The site on this sterol-binding protein from Hyphomonas pacifica is largely helical and rich in methionine and other nonpolar residues, with a few charged and polar groups among them. A binder had to cover a flexible, oily surface without leaving those polar groups buried and unpaired. All structures and outcomes here were computed, not measured, with each effect judged by comparing modelled interfaces.

Target sequence: MDLAELTAKADSAVEPGGDFTKKVKFDFGDVGKLFIDGAAGKADNSDGDADATIKVTWDDFVKIAQGAMDPTMAFMQGKLKVEGDMSVAMQLQSLMKKFA

Starting antibody Fv: VH: QVQLVQSGAEVKKPGASVKVSCKASGYIFTKYILNWVRQATGQGLEWMGGMLPGKGMIGYAQKFQGRVTMTTNTAISTAYMELSSLRSEDTAVYYCVREAFNLWGLKPKEITDPWGQGTLVTVSS VL: QSVLTQPPSASGTPGQRVTISCSGSSSNIRYGFVSWYQQLPGTAPKLLIYSDDNRASGVPDRFSGSKSGTSASLAIGGLQSEDEADYYCAALYFSQQISSVFGGGTRLTVL

Predicted complex (target, then binder):
Amino acid sequence: MDLAELTAKADSAVEPGGDFTKKVKFDFGDVGKLFIDGAAGKADNSDGDADATIKVTWDDFVKIAQGAMDPTMAFMQGKLKVEGDMSVAMQLQSLMKKFA
Amino acid sequence: QVQLVQSGAEVKKPGASVKVSCKASGYIFTKYILNWVRQATGQGLEWMGGMLPGKGMIGYAQKFQGRVTMTTNTAISTAYMELSSLRSEDTAVYYCVREAFNLWGLKPKEITDPWGQGTLVTVSS
Amino acid sequence: QSVLTQPPSASGTPGQRVTISCSGSSSNIRYGFVSWYQQLPGTAPKLLIYSDDNRASGVPDRFSGSKSGTSASLAIGGLQSEDEADYYCAALYFSQQISSVFGGGTRLTVL
Repeated sequence: MDLAELTAKADSAVEPGGDFTKKVKFDFGDVGKLFIDGAAGKADNSDGDADATIKVTWDDFVKIAQGAMDPTMAFMQGKLKVEGDMSVAMQLQSLMKKFA
Repeated sequence: QVQLVQSGAEVKKPGASVKVSCKASGYIFTKYILNWVRQATGQGLEWMGGMLPGKGMIGYAQKFQGRVTMTTNTAISTAYMELSSLRSEDTAVYYCVREAFNLWGLKPKEITDPWGQGTLVTVSS
Repeated sequence: QSVLTQPPSASGTPGQRVTISCSGSSSNIRYGFVSWYQQLPGTAPKLLIYSDDNRASGVPDRFSGSKSGTSASLAIGGLQSEDEADYYCAALYFSQQISSVFGGGTRLTVL
């Protein structure tokens, strides 16, 4: 799975009025960005303003999405960093399941 | 079944250092934050610092910055807190405690998060 | 360094509901994770609530936590004489490194 596939899945999965209403940006470094607007029900690759930015390598993100890496452990080890609203990280579980 | 067992009481003179150990059992030592918290007699709880054992994050309370060092030996599931330049106001019970924290809803099997039994450090001349 | 503010004391009679407040800031309460601890005289503290509103194992459901904005609250329903203890809130938060802070504690008396 590549970033384009992930973005299509995320755009499909996020719906207006759904469970996730925040703006979150995943920053995969050189690979690119995934921007999710939960309220609008959209995802794309823009570098917009978000409630939280999650910085993680693409390879580590794929491991987390596959259940091969514990996201709490990744955060504690500095492999995953959260800037902004920390409560957004607690709300991502349902979205992360859809990326599997 | 989660246990934290601390080293015994210590009596120290002002200016000395103390190193308290905390041996963990019943869980994966490197998976949870371990905190050090102290309590002087009749006083409240005071966070000194915390770390993820191994290569994880570490943080110290500003009040103790420069005097406290926290280390681990992951092979024996043991954490250490060393406090230097002791003063009489450092007389307290020192606790290690496991932190209950969960990103993205992943919960540990055991959410009791016990405190160690405490280590009394007395600083007197 | 920030400190969480709790009332120094609270009281209630058996069967009543008592709440204990905990005031902080955006960096520690709003964007952090709140825990509540019970400390009986002469003992180490015991975890009651973690991550704002989750009860620790073995804690009765008459204990509940909540968080709104920069404040957190512990509620104790069906108050019992054995609930007489000191109660502390704490916040775990992440700025550059691990950070935590305790409230000053609340002594609960059961009348």

Numbering is sequential along each chain. Initially, heavy-chain W104 in CDR-H3 lay among target I54, I64, P71, L80, A89, L92 and M96 and hydrogen-bonded to the A89 backbone. Heavy-chain I33, L52, M57 and F101 gathered around target M76, while light-chain aromatics met target F75, D85, M86 and M90. This design was the first incumbent, the best so far on which each variant was built.

## Variant 1

Heavy-chain I33P with L106K decreased predicted affinity. I33 in CDR-H1 had rested on target M76, whereas L106 in CDR-H3 had no stable partner. The variant could not be placed reliably. Proline may have distorted CDR-H1, or lysine may have suited the oily surroundings poorly.

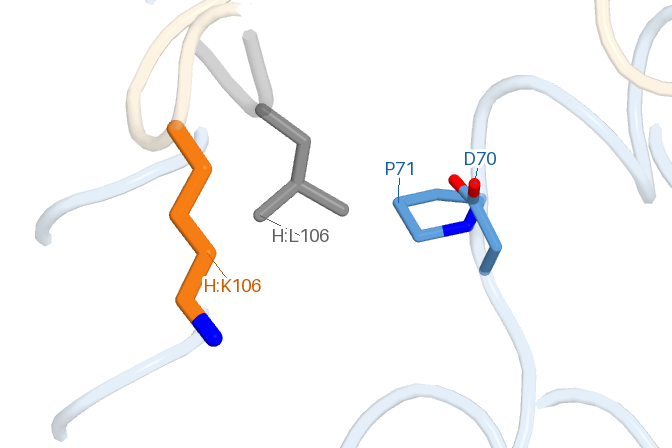
Heavy-chain L106K overlaid on the incumbent's pose near target D70 and P71, with the old side chain gray, the new one orange and target residues blue. Each close-up shows one of several predicted models, with close polar atoms joined by dashes; the description keeps to bonds found in a majority of the models.

## Variant 2

Predicted binding was weaker with heavy-chain G105N and L106S. G105 had only grazed target Q93, and L106 had no lasting contact, so the old contacts explain little. The new pose was uncertain; making this stretch of CDR-H3 more polar may have been the cost.

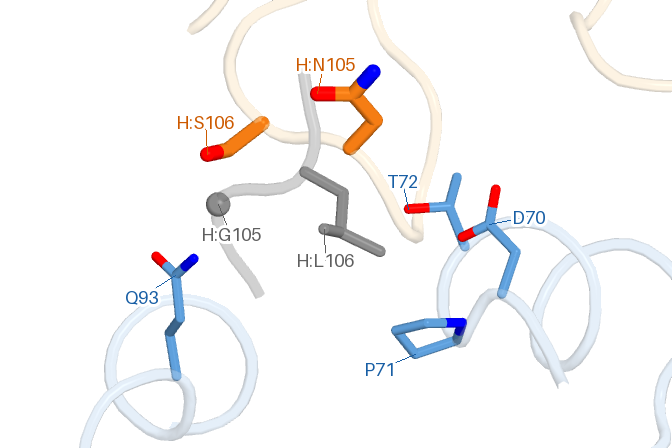
Heavy-chain G105N and L106S overlaid on the incumbent's pose, with target D70, P71, T72 and Q93.

## Variant 3

Heavy-chain G56T plus F101L was predicted to be harmful. G56 in CDR-H2 had no regular partner, but the F101 ring had lain against target T72, F75 and M76. No dependable pose emerged. Losing the ring was the likelier cause, though this pair could not establish that.

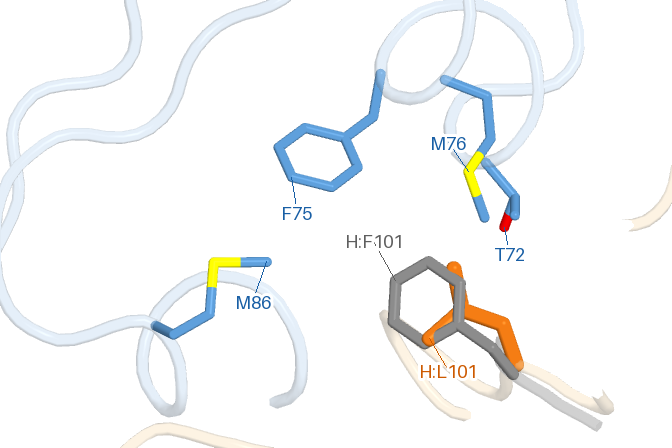
Heavy-chain F101L overlaid on the incumbent's pose, with target T72, F75, M76 and M86.

## Variant 4

Combining heavy-chain W104Y with light-chain Y31K weakened predicted binding and left the pose unresolved. Tyrosine probably could not fill the tryptophan's nonpolar pocket or reproduce its hydrogen bond to target A89. Light-chain Y31 in CDR-L1 had touched target D85, and any attraction between that acid and lysine evidently did not rescue the pair.

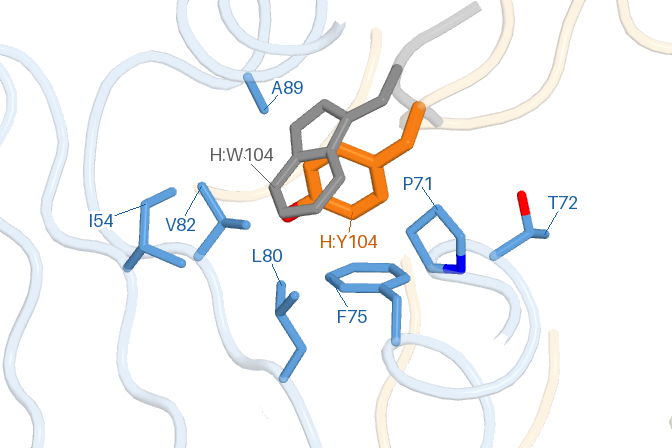
Heavy-chain W104Y with target I54, P71, T72, F75, L80, V82 and A89.

## Variant 5

Heavy-chain K31Y left predicted affinity about the same. In CDR-H1, tyrosine kept the lysine's contact with target M73 and added Q77, and the pose shifted. Heavy-chain Y32, L106 and K107 reached target M73, M96 and G67, respectively, while heavy-chain M57, F101 and W104 lost packing against M76, F75 and A89. Gains and losses apparently cancelled, and the incumbent stayed.

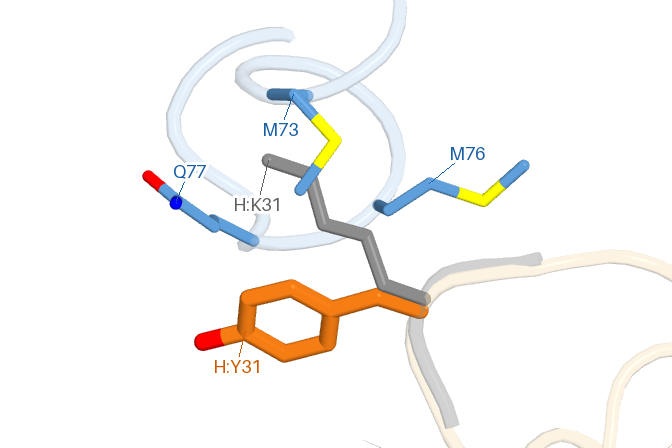
Heavy-chain K31Y with target M73, M76 and Q77, the old binder overlaid on the new pose.

## Variant 6

With heavy-chain F101L alone, the antibody was predicted to bind more weakly. Its placement became unreliable, so this substitution was enough to do harm without G56T. Leucine is also nonpolar, suggesting that target T72, F75 and M76 favored the broad, flat face of phenylalanine.

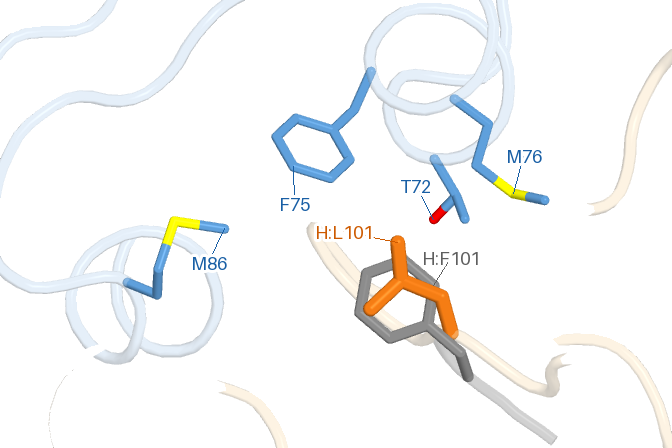
Heavy-chain F101L with target T72, F75, M76 and M86.

## Variant 7

Predicted affinity fell with heavy-chain L52V and F101Y. Both original residues had touched target M76, and the variant had no convincing pose. Valine shortened the reach from CDR-H2, while tyrosine kept the ring but brought a hydroxyl to a mostly nonpolar patch. Either could have been responsible.

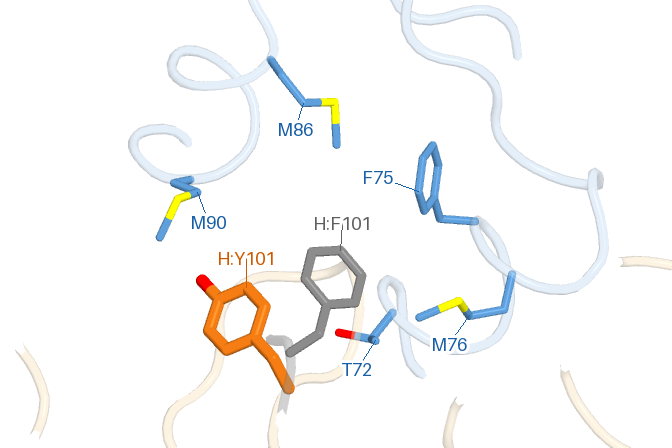
Heavy-chain F101Y overlaid on the incumbent's pose, with target T72, F75, M76, M86 and M90.

## Variant 8

Heavy-chain M57L and L103K together were predicted to be harmful. M57 in CDR-H2 had met target M76. L103 in CDR-H3 had nestled against target P71, T72, F75 and A89, with a backbone hydrogen bond to T72. The new pose was undetermined, but burying a charge there seemed costlier than exchanging methionine for leucine.

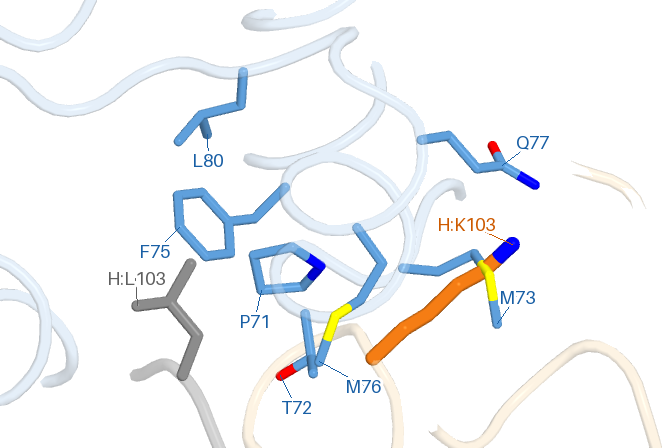
Heavy-chain L103K overlaid on the incumbent's pose, with target P71, T72, F75 and neighbors.

## Variant 9

The variant carrying heavy-chain K31Q and L103V was predicted to bind more weakly and yielded no trustworthy pose. Position 31, beside target M73, had already accepted tyrosine, which cast suspicion on L103V without isolating it. Shorter, β-branched valine may have packed poorly or disturbed the backbone bond to target T72.

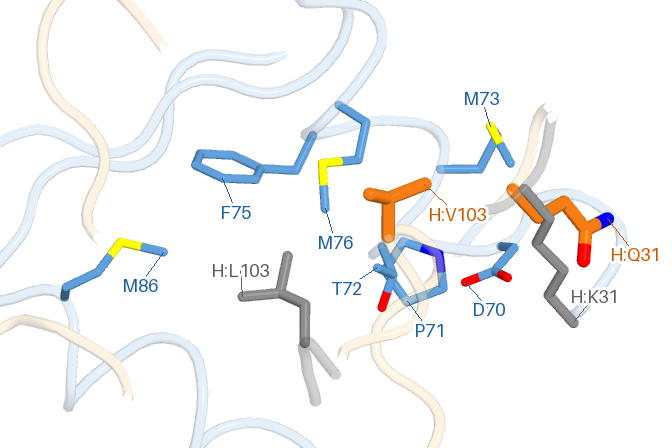
Heavy-chain K31Q and L103V overlaid on the incumbent's pose, with target T72, M73, F75 and neighbors.

## Variant 10

Heavy-chain K107R increased predicted affinity. The CDR-H3 lysine had made no consistent contact, whereas arginine lay against target D70 and T72 and formed a salt bridge with D70. Since the charge was unchanged, the guanidinium group's reach and hydrogen-bonding geometry probably mattered. This variant became the incumbent.

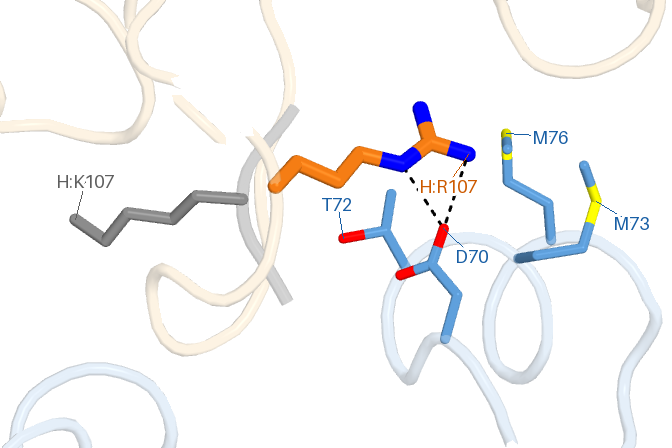
Heavy-chain K107R with target D70, T72, M73 and M76, the old binder overlaid on the new pose.

## Variant 11

With heavy-chain K31E and M57L, predicted binding was stronger, and both were carried forward. E31 still touched target M73 and L57 still touched M76, while heavy-chain W104 gained target Q93. These small differences did not explain the gain or assign it to either substitution. Acceptance of L57 here did point further toward L103K as the problem in variant 8.

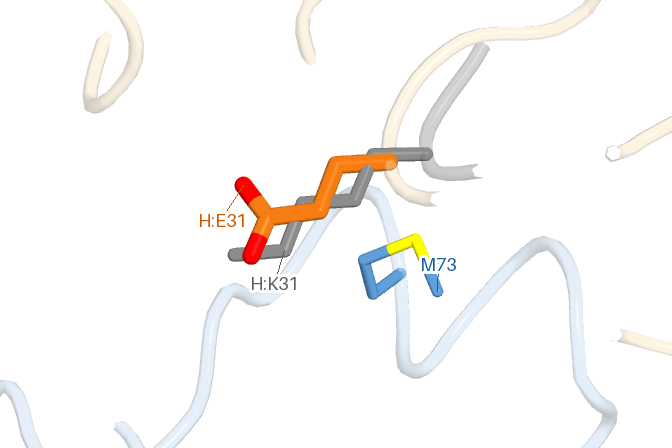
Heavy-chain K31E beside target M73.

## Variant 12

Heavy-chain L103R with W104L sharply decreased predicted affinity, and no credible pose remained. L103 had covered target P71, T72 and F75, and W104 had occupied the pocket including I54, L80, L92 and M96. Adding charge while removing the indole's bulk and hydrogen-bond donor probably undid the core of the interface.

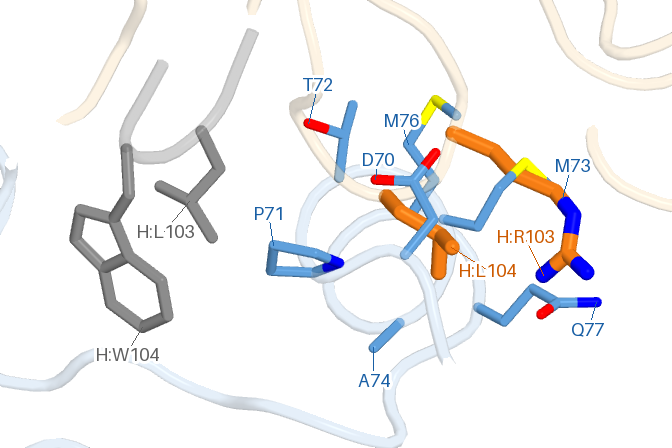
Heavy-chain L103R and W104L overlaid on the incumbent's pose, with target P71, T72, M76 and neighbors.

## Variant 13

Heavy-chain G105L plus R107I was predicted to be very harmful. G105 had merely brushed target Q93 and K97, while R107 had paired with D70. The variant's pose was unresolved, but isoleucine cannot form that salt bridge, making its loss a plausible cause. Leucine's own effect remained unknown.

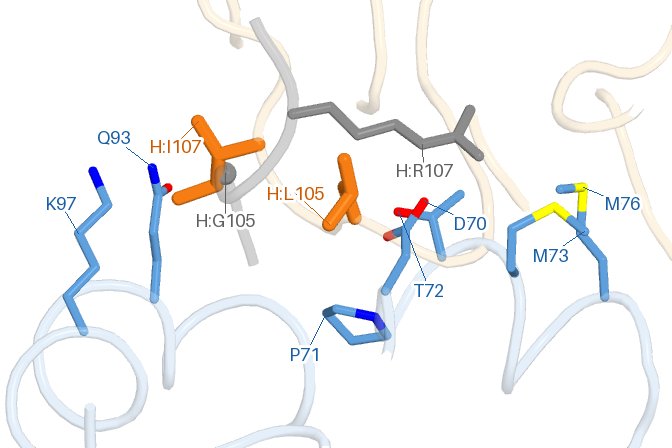
Heavy-chain G105L and R107I overlaid on the incumbent's pose, with target D70, T72, Q93, K97 and neighbors.

## Variant 14

The antibody with heavy-chain A100S and G105I was predicted to bind more tightly and became the incumbent. S100, like the alanine, had no steady partner, but the I105 backbone hydrogen-bonded to target Q93. Heavy-chain N102 gained a hydrogen bond to target T72, W104 reached M90, and L103 traded its packing on P71, T72 and F75 for L80. This suggested that CDR-H3 had reseated, through either substitution or both.

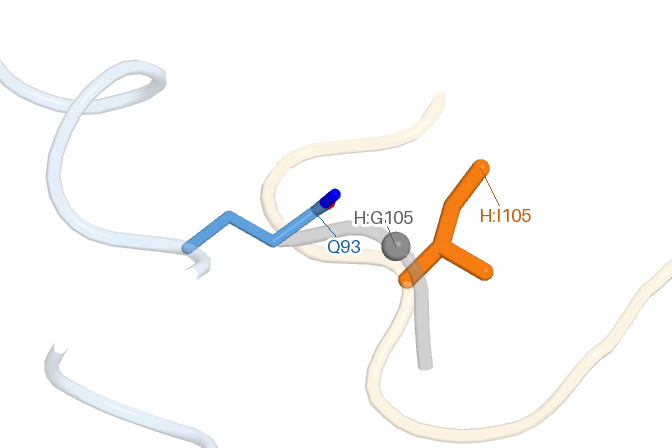
Heavy-chain G105I beside target Q93.

## Variant 15

Predicted binding was much weaker with heavy-chain L34M and light-chain S99L. Neither original residue, in CDR-H1 and CDR-L3 respectively, had held a target contact, yet the variant could not be placed with confidence. Contacts offered no explanation; disturbed support for the loops was one possibility.

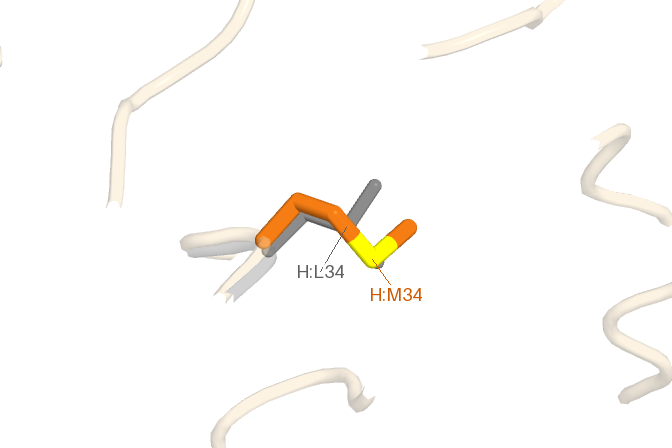
Heavy-chain L34M overlaid on the incumbent's pose, with no target residue close enough to draw.

## Variant 16

Heavy-chain I58T with light-chain F33E caused a large drop in predicted affinity and left the pose in doubt. I58 in CDR-H2 had no persistent partner, but F33 in CDR-L1 had lain against target F75, M86 and M90. A carboxylate on that nonpolar patch was the more likely cause.

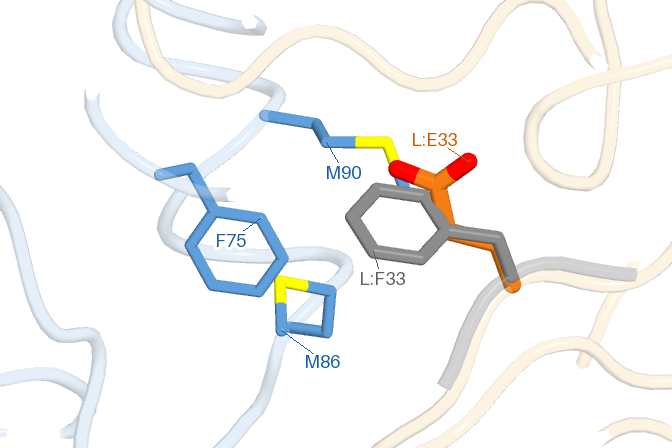
Light-chain F33E overlaid on the incumbent's pose, with target F75, M86 and M90.

## What the predictions favored

Variant 14 was the best overall, with a confidently modelled interface and far stronger predicted binding than the start. It carried heavy-chain K31E, M57L, A100S, G105I and K107R.

Final sequence: VH: QVQLVQSGAEVKKPGASVKVSCKASGYIFTEYILNWVRQATGQGLEWMGGMLPGKGLIGYAQKFQGRVTMTTNTAISTAYMELSSLRSEDTAVYYCVRESFNLWILRPKEITDPWGQGTLVTVSS VL: QSVLTQPPSASGTPGQRVTISCSGSSSNIRYGFVSWYQQLPGTAPKLLIYSDDNRASGVPDRFSGSKSGTSASLAIGGLQSEDEADYYCAALYFSQQISSVFGGGTRLTVL

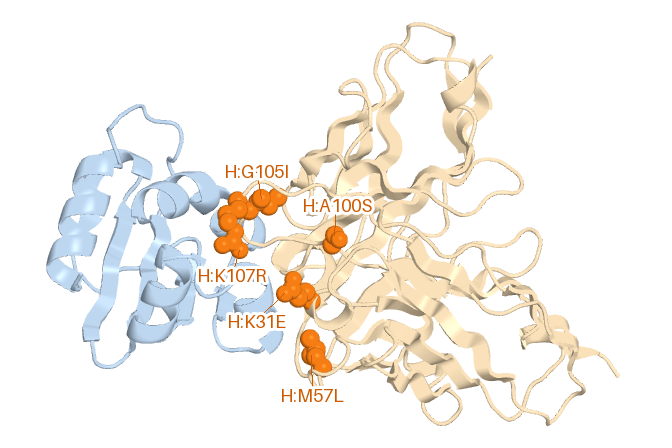
The final complex, with the target pale blue, the binder pale orange and side chains that differ from the start as orange spheres.

The predictions favored a nonpolar core: heavy-chain W104 in the pocket around target I54, L80, L92 and M96, F101 against T72, F75 and M76, and L103 on L80. Aliphatic heavy-chain residues 33, 52 and 57 surrounded target M76, light-chain F33 and F94 met F75, and F33 also covered M86 and M90.

Around that core, they favored hydrogen bonds from heavy-chain residues 102 to 105 to target T72, A89 and Q93, and a basic side chain near D70. In the final model, heavy-chain K109 supplied that salt bridge, while R107 bonded to the target G67 backbone. Heavy-chain position 31 accepted varied chemistry.

The changes to avoid were shrinking the core aromatics, putting charge at heavy-chain 103 or light-chain 33, and making heavy-chain 107 nonpolar. Of these, only F101L was tested alone, so the other cautions rested on paired substitutions.